# An antibody Fv against a Lachnospiraceae poly(A) polymerase

The starting design is an antibody Fv modelled against a poly(A) polymerase from Lachnospiraceae, or possibly one domain of it. It sits across a helical stretch of the target and a neighbouring strand and loop.

Target: MKIDKVKDIDQLFEVVDGCDGGVTLVTTEGDRLNIKSKLTQYVALSYIFTAGSRIGEMELLADKPEDEAKLKAYIDSQSK

Starting design: VH: EVKLVESGGGLVQPGGSLRLACATSGFTSNIGLTSWVRQPPGKALEWLGFIPKGTRSETTEYSASVKGRFTISRDNSQSSLYLQMNTLRAEDSATYYCARDDFKIPVTFTYWGQGTLVTVSA VL: DIVMTQSPSSLAVSAGEKVTMNCKSSQSLLRRILGKNLLAWYQQKPGQSPKLLIYWASTRESGVPDRFTGSGSGTDFALTISSVQAEDLAVYYCKQAYETITFGGGTKLEIK

Folding the sequences together gives this model.
């Protein structure tokens, strides 16, 4: 799912922390980042802040359907 | 100027406990990652783990070698990182460093303390 | 787990000689969104803490002499010292930050 409407990346990571299964952030260049890892969340923040990469062009993949639903509900709530 | 100073090393018996501290100063931002790294005498460096920033999740990432025995904690009001070491074994004997990156070059340790020696011996 | 293998484990050279030491990773360290290999080199002189020399495989840290050159890409990396000085006596470690953090076993450089 696209994350083009996410305004607060730290809050997105809190939703990810609440997921039961794996969650992957896919970068625009095809990197696959396991963002259930706190170290990888830290690295992803650095990329977004310093490399000029926009998180909205990245994609989230959830392994479990219920986790996908949680993430989608959160992302849709950012459509304001 | 950036400074990290480890303390709390010493001699301890197997099965014992020890608490190390890493005092940090001179950093203009809290964003950087501070970790524990150890080096047994004459051996290679080993990353031990870090505690992520955040007020709710205290989930710490550890190397497999110390998971369950060591606990990393942080006191941002004192700019300090701690390593609680329990159930110590002879193989835990090492110099313990704290190391910190620059957020813009993540997980690349630009800053190191002088180290504190831990010796686990009967 | 990404395994970092350094070679040789030790070497001895005369001052002024050129040396090259190698670091191999069990998988590619290329972070595509950056176009950078997440490989760093550290120098540890006797009795001292490690010091960062090279990051992103080939970028020198501020204050590091020009004689230190990092090279390589993907899984194969090298540190070259073009004219070894007496103060270069140290163990040199490579480290990956692609997935978690692992150091190589080190290369000990001695000056004859």
């Amino acid at each position: 799912m696209k994350i083009d409407k996410v305004k607060d990346i730290d809050q997105l990571f809190e939703v990810v922390d609440g997921c039961d299964g794996g969650v992957t952030l896919v970068t625009t260049e095809g990197d696959r980042l396991n963002i259930k890892s706190k170290l990888t969340q830290y690295v992803a923040l650095s990329y977004i802040f310093t490399a000029g990469s926009r998180i909205g062009e990245m994609e989230l993949l959830a392994d479990k359907p219920e986790d996908e639903a949680k993430l989608k509900a959160y992302i849709d709530s950012q459509s304001k | 100027e950036v400074k990290l100073v480890e303390s709390g090393g010493g001699l301890v018996q197997p099965g014992g406990s020890l608490r190390l501290a890493c005092a940090t100063s001179g950093f203009t931002s809290n964003i950087g990652l501070t970790s524990w790294v150890r080096q047994p005498p004459g051996k290679a460096l080993e990353w031990l783990g870090f505690i992520p920033k955040g007020t709710r999740s205290e989930t710490t990432e550890y190397s497999a070698s110390v998971k369950g025995r060591f606990t990393i904690s942080r006191d941002n009001s004192q700019s300090s990182l701690y390593l609680q070491m329990n159930t110590l074994r002879a193989e835990d004997s090492a110099t313990y460093y704290c190391a910190r990156d620059d957020f813009k070059i993540p997980v690349t340790f630009t800053y190191w303390g002088q180290g504190t020696l831990v010796t686990v011996s009967a | 787990d990404i395994v970092m293998t350094q070679s040789p484990s030790s070497l001895a050279v005369s001052a002024g000689e050129k040396v090259t030491m190698n670091c191999k990773s069990s998988q590619s360290l290329l972070r595509r969104i950056l176009g950078k290999n997440l490989l760093a080199w550290y120098q540890q002189k006797p009795g001292q803490s490690p010091k960062l020399l090279i990051y992103w495989a080939s970028t020198r840290e501020s204050g590091v002499p020009d004689r230190f050159t990092g090279s390589g890409s993907g899984t194969d990396f090298a540190l070259t010292i073009s004219s070894v000085q007496a103060e270069d006596l140290a163990v040199y470690y490579c480290k990956q930050a692609y997935e978690t953090i692992t150091f190589g076993g080190g290369t000990k450089l001695e000056i004859k």

Numbering is sequential along each chain. Binder residues carry the label VH or VL, and unlabelled residues belong to the target. VH surrounds Tyr42, mainly through CDR-H3, and also covers Lys38 and Leu39, while CDR-L1 of VL spans Asp31 and Tyr47. All structures and binding effects described here are predictions rather than measurements. Each step modifies the running best, initially the starting design.

## VH Ile31Val + VH Phe50Tyr + VL Arg32Ser

VH Ile31 grazes Tyr42, VH Phe50 rests on Lys38 and Leu39, and VL Arg32 lies against Glu29 and Asp31. Taken together, the replacements appear to disfavor predicted binding strongly. VH Tyr50 adds hydrogen bonds to the target backbone, while VL Ser32 loses packing on Asp31. That loss may contribute, as may the cost of burying a hydroxyl.

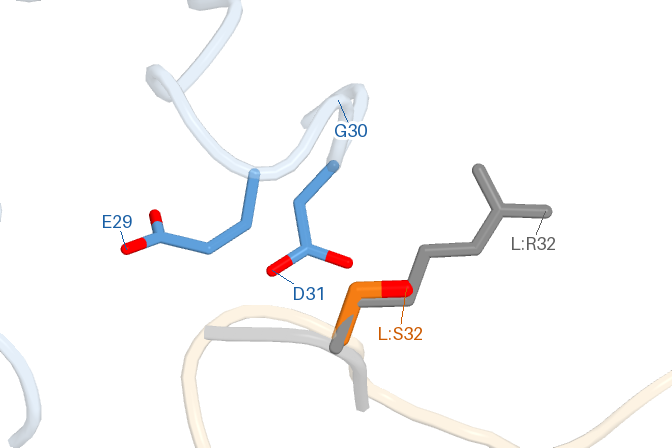
VL Arg32Ser beside Glu29 and Asp31, with the old side chain gray, the new one orange and target residues blue. In every panel, a dashed line is a polar contact in that particular model; the text follows the consensus of the predictions, so the two can differ.

## VH Lys104Asn + VH Pro106Val + VL Ile33His

VH Lys104 touches Thr50, VH Pro106 meets Tyr42 and Ser46, and VL Ile33 contacts a patch including Thr27 and Tyr47. The variant is predicted to underperform the running best by far. It has no reliable modelled pose, so contacts cannot explain the decline.

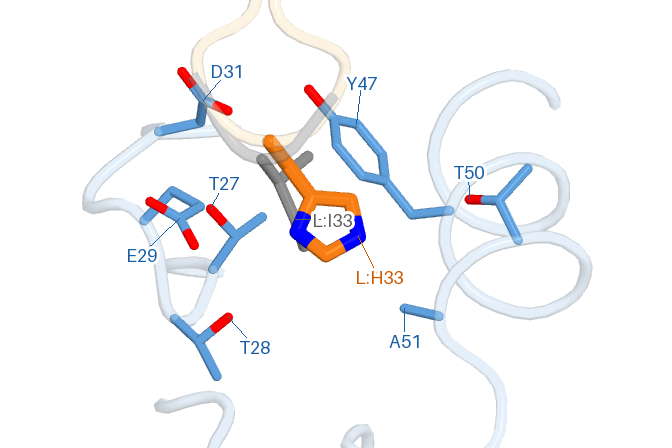
VL Ile33His near Thr27, Glu29, Asp31 and Tyr47.

## VH Pro52Asp + VH Val107Trp + VL Leu38Phe

VH Pro52 contacts Lys38, VH Val107 contacts Tyr42, and VL Leu38 brushes Tyr47. In this mutant, computed binding is greatly diminished. No dependable pose emerges, leaving crowding by the larger aromatic rings a conjecture.

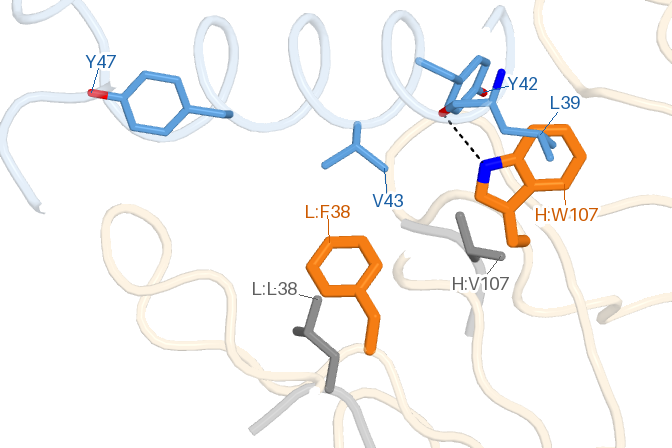
VH Val107Trp + VL Leu38Phe with Leu39, Tyr42, Val43 and Tyr47.

## VH Leu33Lys + VH Ser57Pro

VH Leu33 holds Tyr42 through packing and a backbone hydrogen bond, whereas VH Ser57 has no stable contact. The prediction for this pair is unfavorable. Contacts are unchanged and offer no explanation, though a charge beside Tyr42 or a stiffened CDR-H2 could be costly.

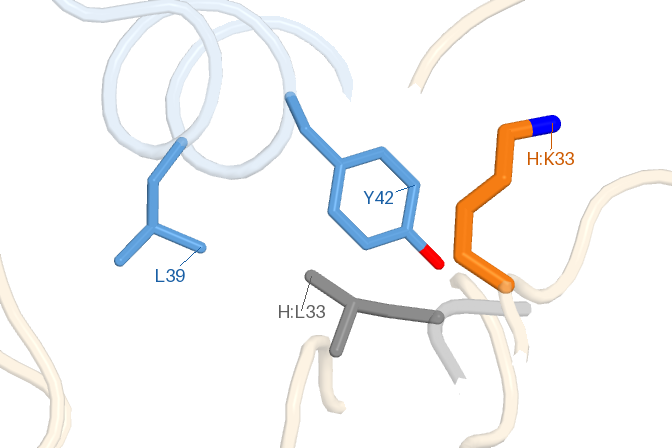
VH Leu33Lys beside Leu39 and Tyr42.

## VH Phe50Leu + VL Leu30Arg

VH Phe50 covers Lys38 and Leu39, and VL Leu30 just reaches Asp31. With both replaced, the binder is expected to bind much less tightly. VH Leu50 retains only Leu39, VL Arg30 finds no steady partner, and VL Arg31 loses its salt bridge to Asp31. Either replacement could be responsible.

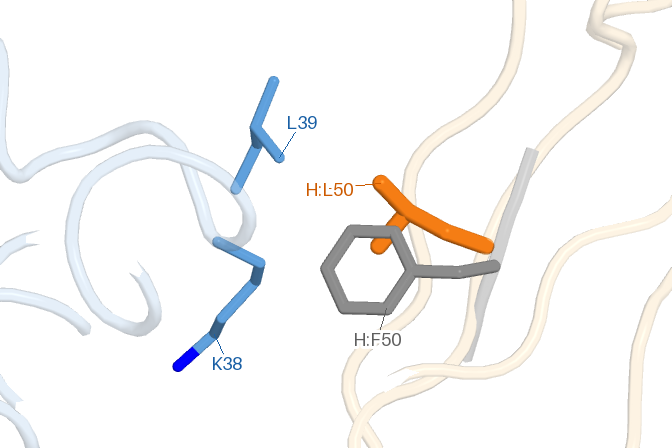
VH Phe50Leu beside Lys38 and Leu39.

## VH Ser57Thr + VH Asp101Leu + VL Leu38Arg

VH Ser57 lacks a steady contact, VH Asp101 hydrogen-bonds to Tyr42, and VL Leu38 skims Tyr47. Modelled binding deteriorates sharply. VH Leu101 no longer engages the target, and VL Arg38 only grazes Val43. Depriving Tyr42 of a polar partner is a plausible cause.

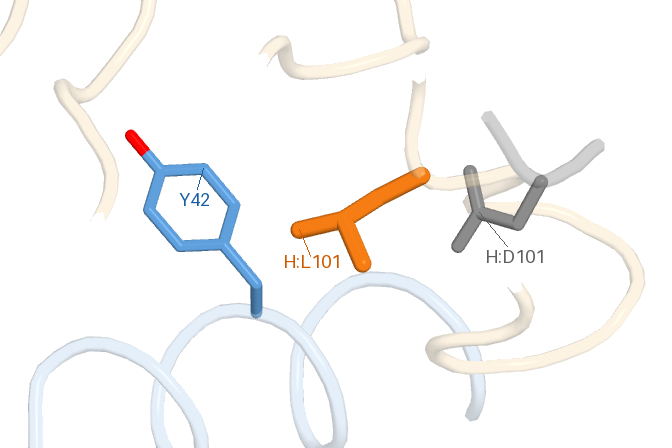
VH Asp101Leu beside Tyr42.

## VL Arg31Leu + VL Ile33Tyr

VL Arg31 forms a salt bridge with Asp31 and a hydrogen bond with Tyr47. VL Ile33 touches both, along with Thr27, Glu29 and Ser53. Together, the replacements appear to favor predicted binding, and this design becomes the running best.

VL Leu31 packs against the target's Asp31, Leu33 and Tyr47. VL Tyr33 reaches Ile48 and Met58 while keeping its backbone hydrogen bond to Asp31, and VH Pro106 and VL Leu38 settle onto Tyr47. Broader nonpolar burial probably outweighs the lost salt bridge, although neither replacement can be credited alone.

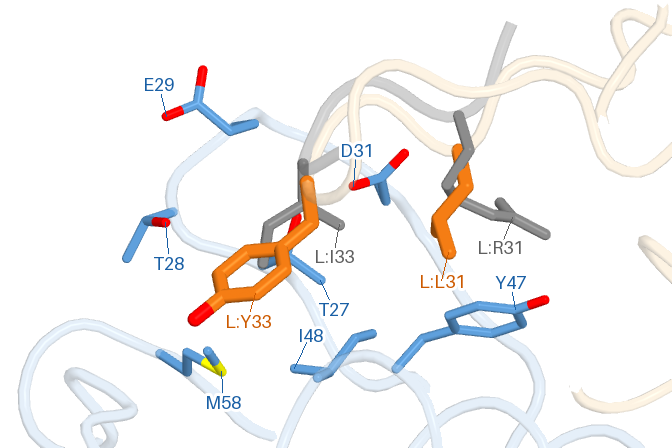
VL Arg31Leu + VL Ile33Tyr among Thr27, Asp31, Tyr47, Ile48 and Met58.

## VL Tyr33His + VL Glu99Thr

VL Tyr33 lies on Thr27, Ile48 and Met58, while VL Glu99 scarcely meets Asn34. The variant is predicted to perform like the running best and is not retained. VL His33 keeps Ile48 and hydrogen-bonds to Glu29, perhaps offsetting lost packing. VL Thr99 remains peripheral.

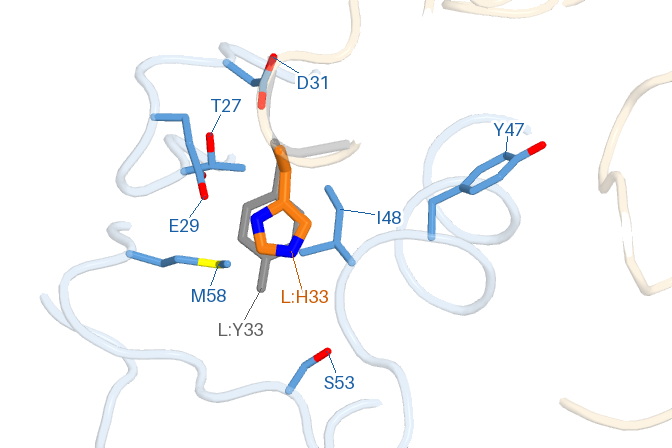
VL Tyr33His near Thr27, Glu29, Ile48 and Met58.

## VL Leu31Phe + VL Ile101Leu

VL Leu31 contacts the target's Asp31, Leu33 and Tyr47, and VL Ile101 rests on Leu39. Computed binding is preserved in this mutant, and the running best stands. VL Phe31 adds Ile48 as VL Leu101 eases off Leu39, so the effects may cancel.

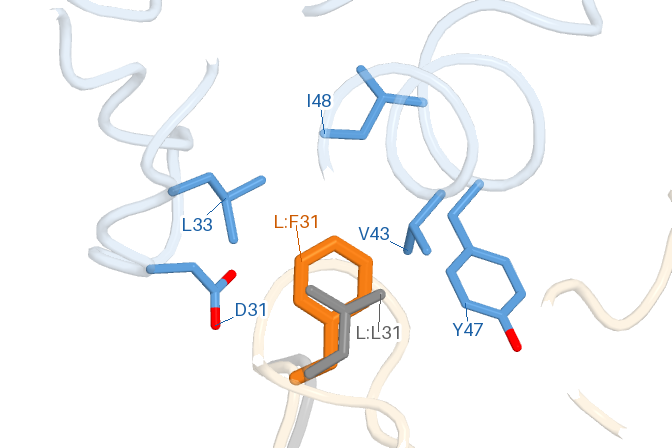
VL Leu31Phe with the target's Asp31, Leu33, Tyr47 and Ile48.

## VH Ile105Phe + VH Pro106Leu + VL Trp56Leu

VH Ile105 brushes Tyr47, whereas VH Pro106 and VL Trp56 both pack against it and hydrogen-bond with it. The computed verdict is unfavorable. VH Leu106 contacts Tyr42 instead, and the other new residues only graze Tyr47. Hydrogen bonds to Tyr42 also disappear, suggesting a poorer fit around both tyrosines.

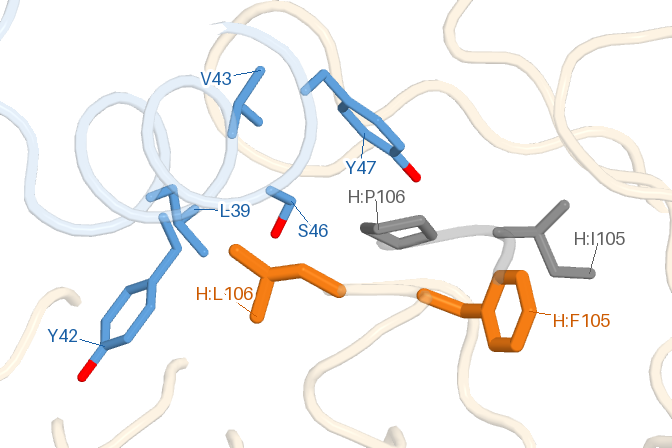
VH Ile105Phe + VH Pro106Leu near Tyr42, Ser46 and Tyr47.

## VL Leu31Gly + VL Leu38Ser

Both leucines lean on Tyr47, and VL Leu31 also covers the target's Asp31 and Leu33. With these replacements, the binder is expected to bind far less tightly. The pose shifts, VL Gly31 hardly reaches Asp31, and VL Ser38 loses steady contact. Removing nonpolar support around Tyr47 is the likely cause.

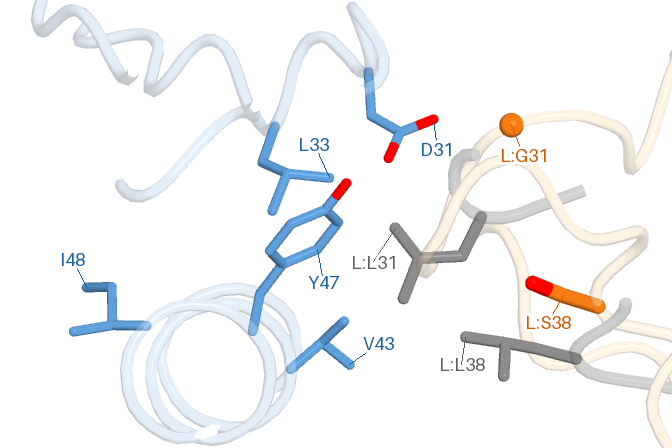
VL Leu31Gly + VL Leu38Ser with the target's Asp31, Leu33 and Tyr47.

## VH Asp101Tyr + VH Ile105Val + VL Tyr33Ser

VH Asp101 hydrogen-bonds to Tyr42, VH Ile105 skims Tyr47, and VL Tyr33 covers Thr27, Ile48 and Met58. Predicted binding deteriorates greatly. VH Tyr101 touches Tyr42 without the hydrogen bond, VH Val105 disengages, and VL Ser33 bonds to Asp31 but leaves the tyrosine's patch uncovered. Losses in both chains probably contribute.

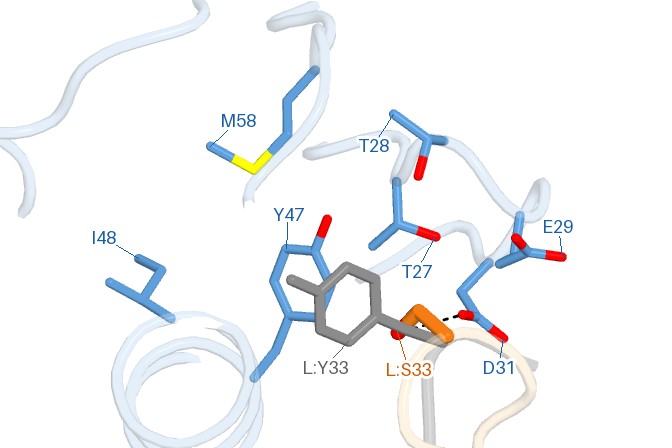
VL Tyr33Ser near Thr27, Asp31, Ile48 and Met58.

## VH Leu33Ala + VH Thr55Leu + VL Arg32Lys

VH Leu33 touches Leu39 and Tyr42, VH Thr55 has no lasting contact, and VL Arg32 meets Glu29 and Asp31. As a set, the replacements appear to favor modelled binding, and all are carried forward.

VH Ala33 keeps the backbone hydrogen bond to Tyr42, VL Lys32 preserves the arginine's contacts, and VH Leu55 remains unengaged. VH Phe50 and VH Phe103 now also pack against Tyr42. The smaller alanine may let them close in, but its contribution is not isolated.

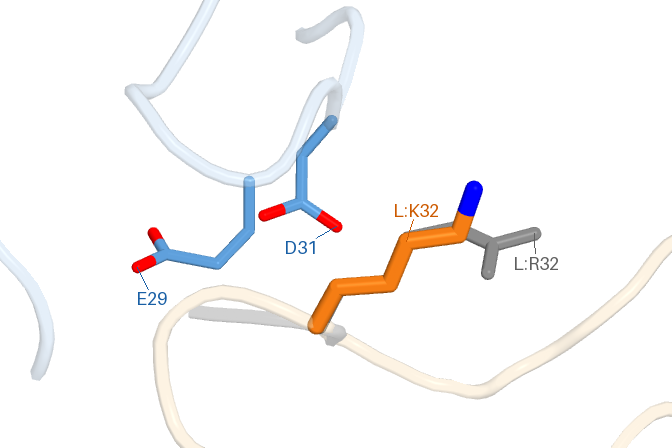
VL Arg32Lys beside Glu29 and Asp31.

## VH Phe50Leu + VH Thr59Lys + VL Leu34Val

VH Phe50 spans Lys38, Leu39 and Tyr42, VH Thr59 touches Lys38, and VL Leu34 touches Tyr47. The variant is predicted to match the running best, which stays in place. VH Leu50 keeps only Leu39, VL Val34 retains Tyr47, and VH Lys59 forms salt bridges with Glu14 and Asp17. Charge pairing may compensate for reduced packing.

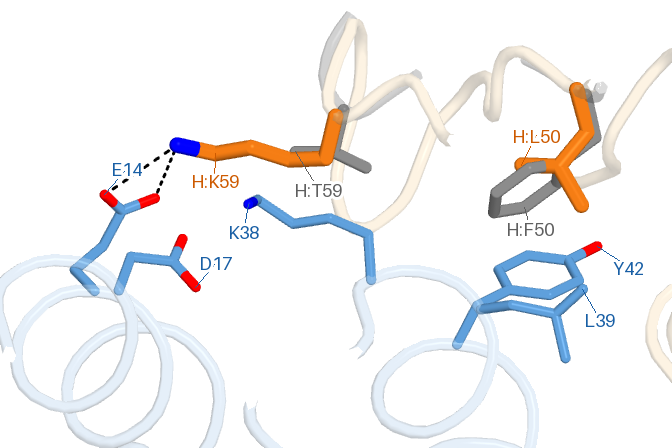
VH Phe50Leu + VH Thr59Lys with Glu14, Asp17, Lys38 and Leu39.

## VH Gly32Asp + VH Ile105Met + VH Pro106Phe

VH Gly32 grazes Tyr42 and VH Ile105 grazes Tyr47, while VH Pro106 nestles among Tyr42, Val43, Ser46 and Tyr47. The mutant's computed binding is diminished. VH Phe106 retains only Tyr47, and the other two positions stay marginal. Compact proline probably fits this helical surface better.

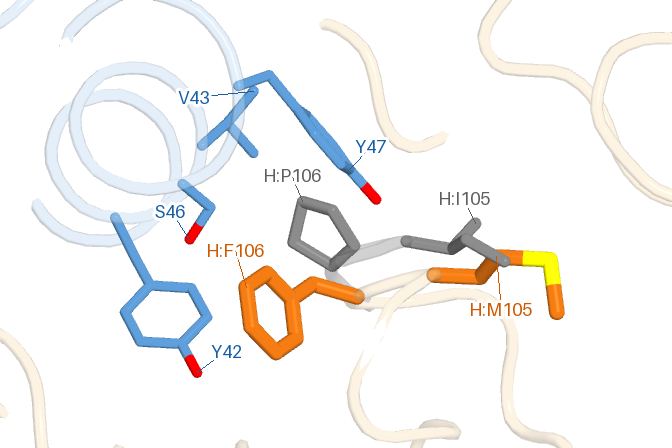
VH Ile105Met + VH Pro106Phe near Tyr42, Val43, Ser46 and Tyr47.

## VH Ile105Leu + VL Lys32Asn

VH Ile105 lightly touches Tyr47, and VL Lys32 lies against Glu29 and Asp31. The predicted effect is neutral, and neither replacement is kept. Both new residues preserve these contacts, and VL Asn32 adds a hydrogen bond to Asp31, suggesting that positive charge is dispensable here.

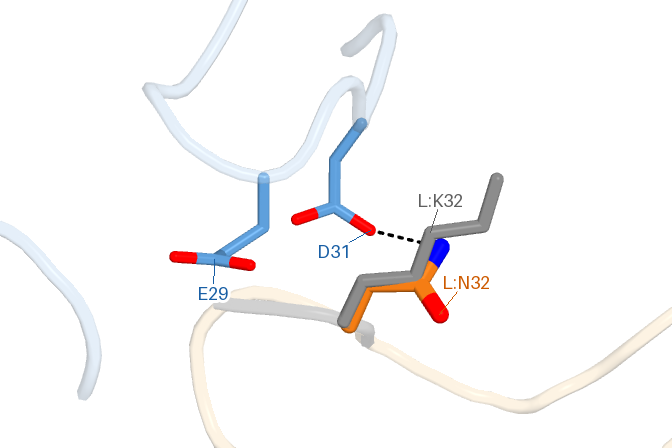
VL Lys32Asn beside Glu29 and Asp31.

## VH Phe50Glu + VL Tyr98Met

VH Phe50 covers Lys38, Leu39 and Tyr42, and VL Tyr98 rests on the target's Leu33. With this pair, the binder is expected to bind much less tightly. No trustworthy pose is available to explain why, although burying a carboxylate beside Leu39 could be costly.

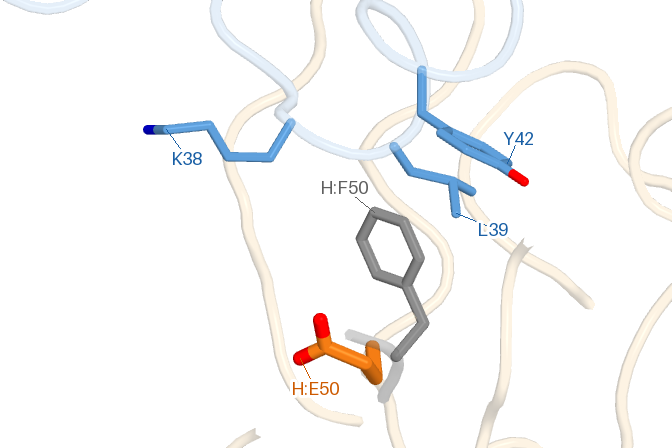
VH Phe50Glu laid onto the earlier design's pose, beside Lys38, Leu39 and Tyr42.

## The final design and the target's preferences

The overall best design carries VH Leu33Ala + VH Thr55Leu + VL Arg31Leu + VL Arg32Lys + VL Ile33Tyr. It is predicted to bind far better than the starting design, and its interface is modelled with confidence.

Final design: VH: EVKLVESGGGLVQPGGSLRLACATSGFTSNIGATSWVRQPPGKALEWLGFIPKGLRSETTEYSASVKGRFTISRDNSQSSLYLQMNTLRAEDSATYYCARDDFKIPVTFTYWGQGTLVTVSA VL: DIVMTQSPSSLAVSAGEKVTMNCKSSQSLLLKYLGKNLLAWYQQKPGQSPKLLIYWASTRESGVPDRFTGSGSGTDFALTISSVQAEDLAVYYCKQAYETITFGGGTKLEIK

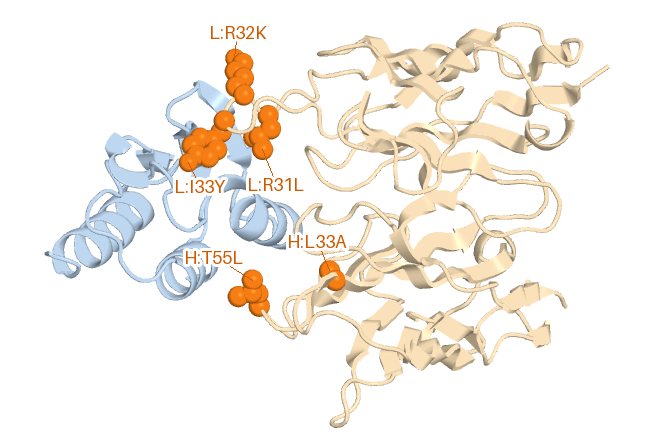
The final complex, with the target pale blue, the binder pale orange and side chains that differ from the start as orange spheres.

Because every step combines replacements, preferences at single positions are inferences. Chiefly, the predictions favor close enclosure of the target's two interface tyrosines. Tyr42 suits a hydrogen-bond partner at VH 101, a small residue at VH 33, and nonpolar packing from VH Phe50, VH Phe103 and VH Val107. Tyr47 suits VL Leu38 and VL Trp56, with VH Pro106 bridging both tyrosines.

In CDR-L1, the predictions favor leucine or phenylalanine at VL 31 and a ring that reaches Ile48 at VL 33, with the backbone hydrogen bonds to Asp31 intact. VL 32 accepts lysine, arginine or asparagine. Polar contacts complete the modelled interface, VH Arg56 pairing with Asp17 and VH Glu61 with Ser37.

The designs predicted to fare worse suggest avoiding replacement of VH Asp101, VH Pro106 or VL Leu38, very small residues at VL 31 or VL 33, and charged side chains at VH 33 or VH 50.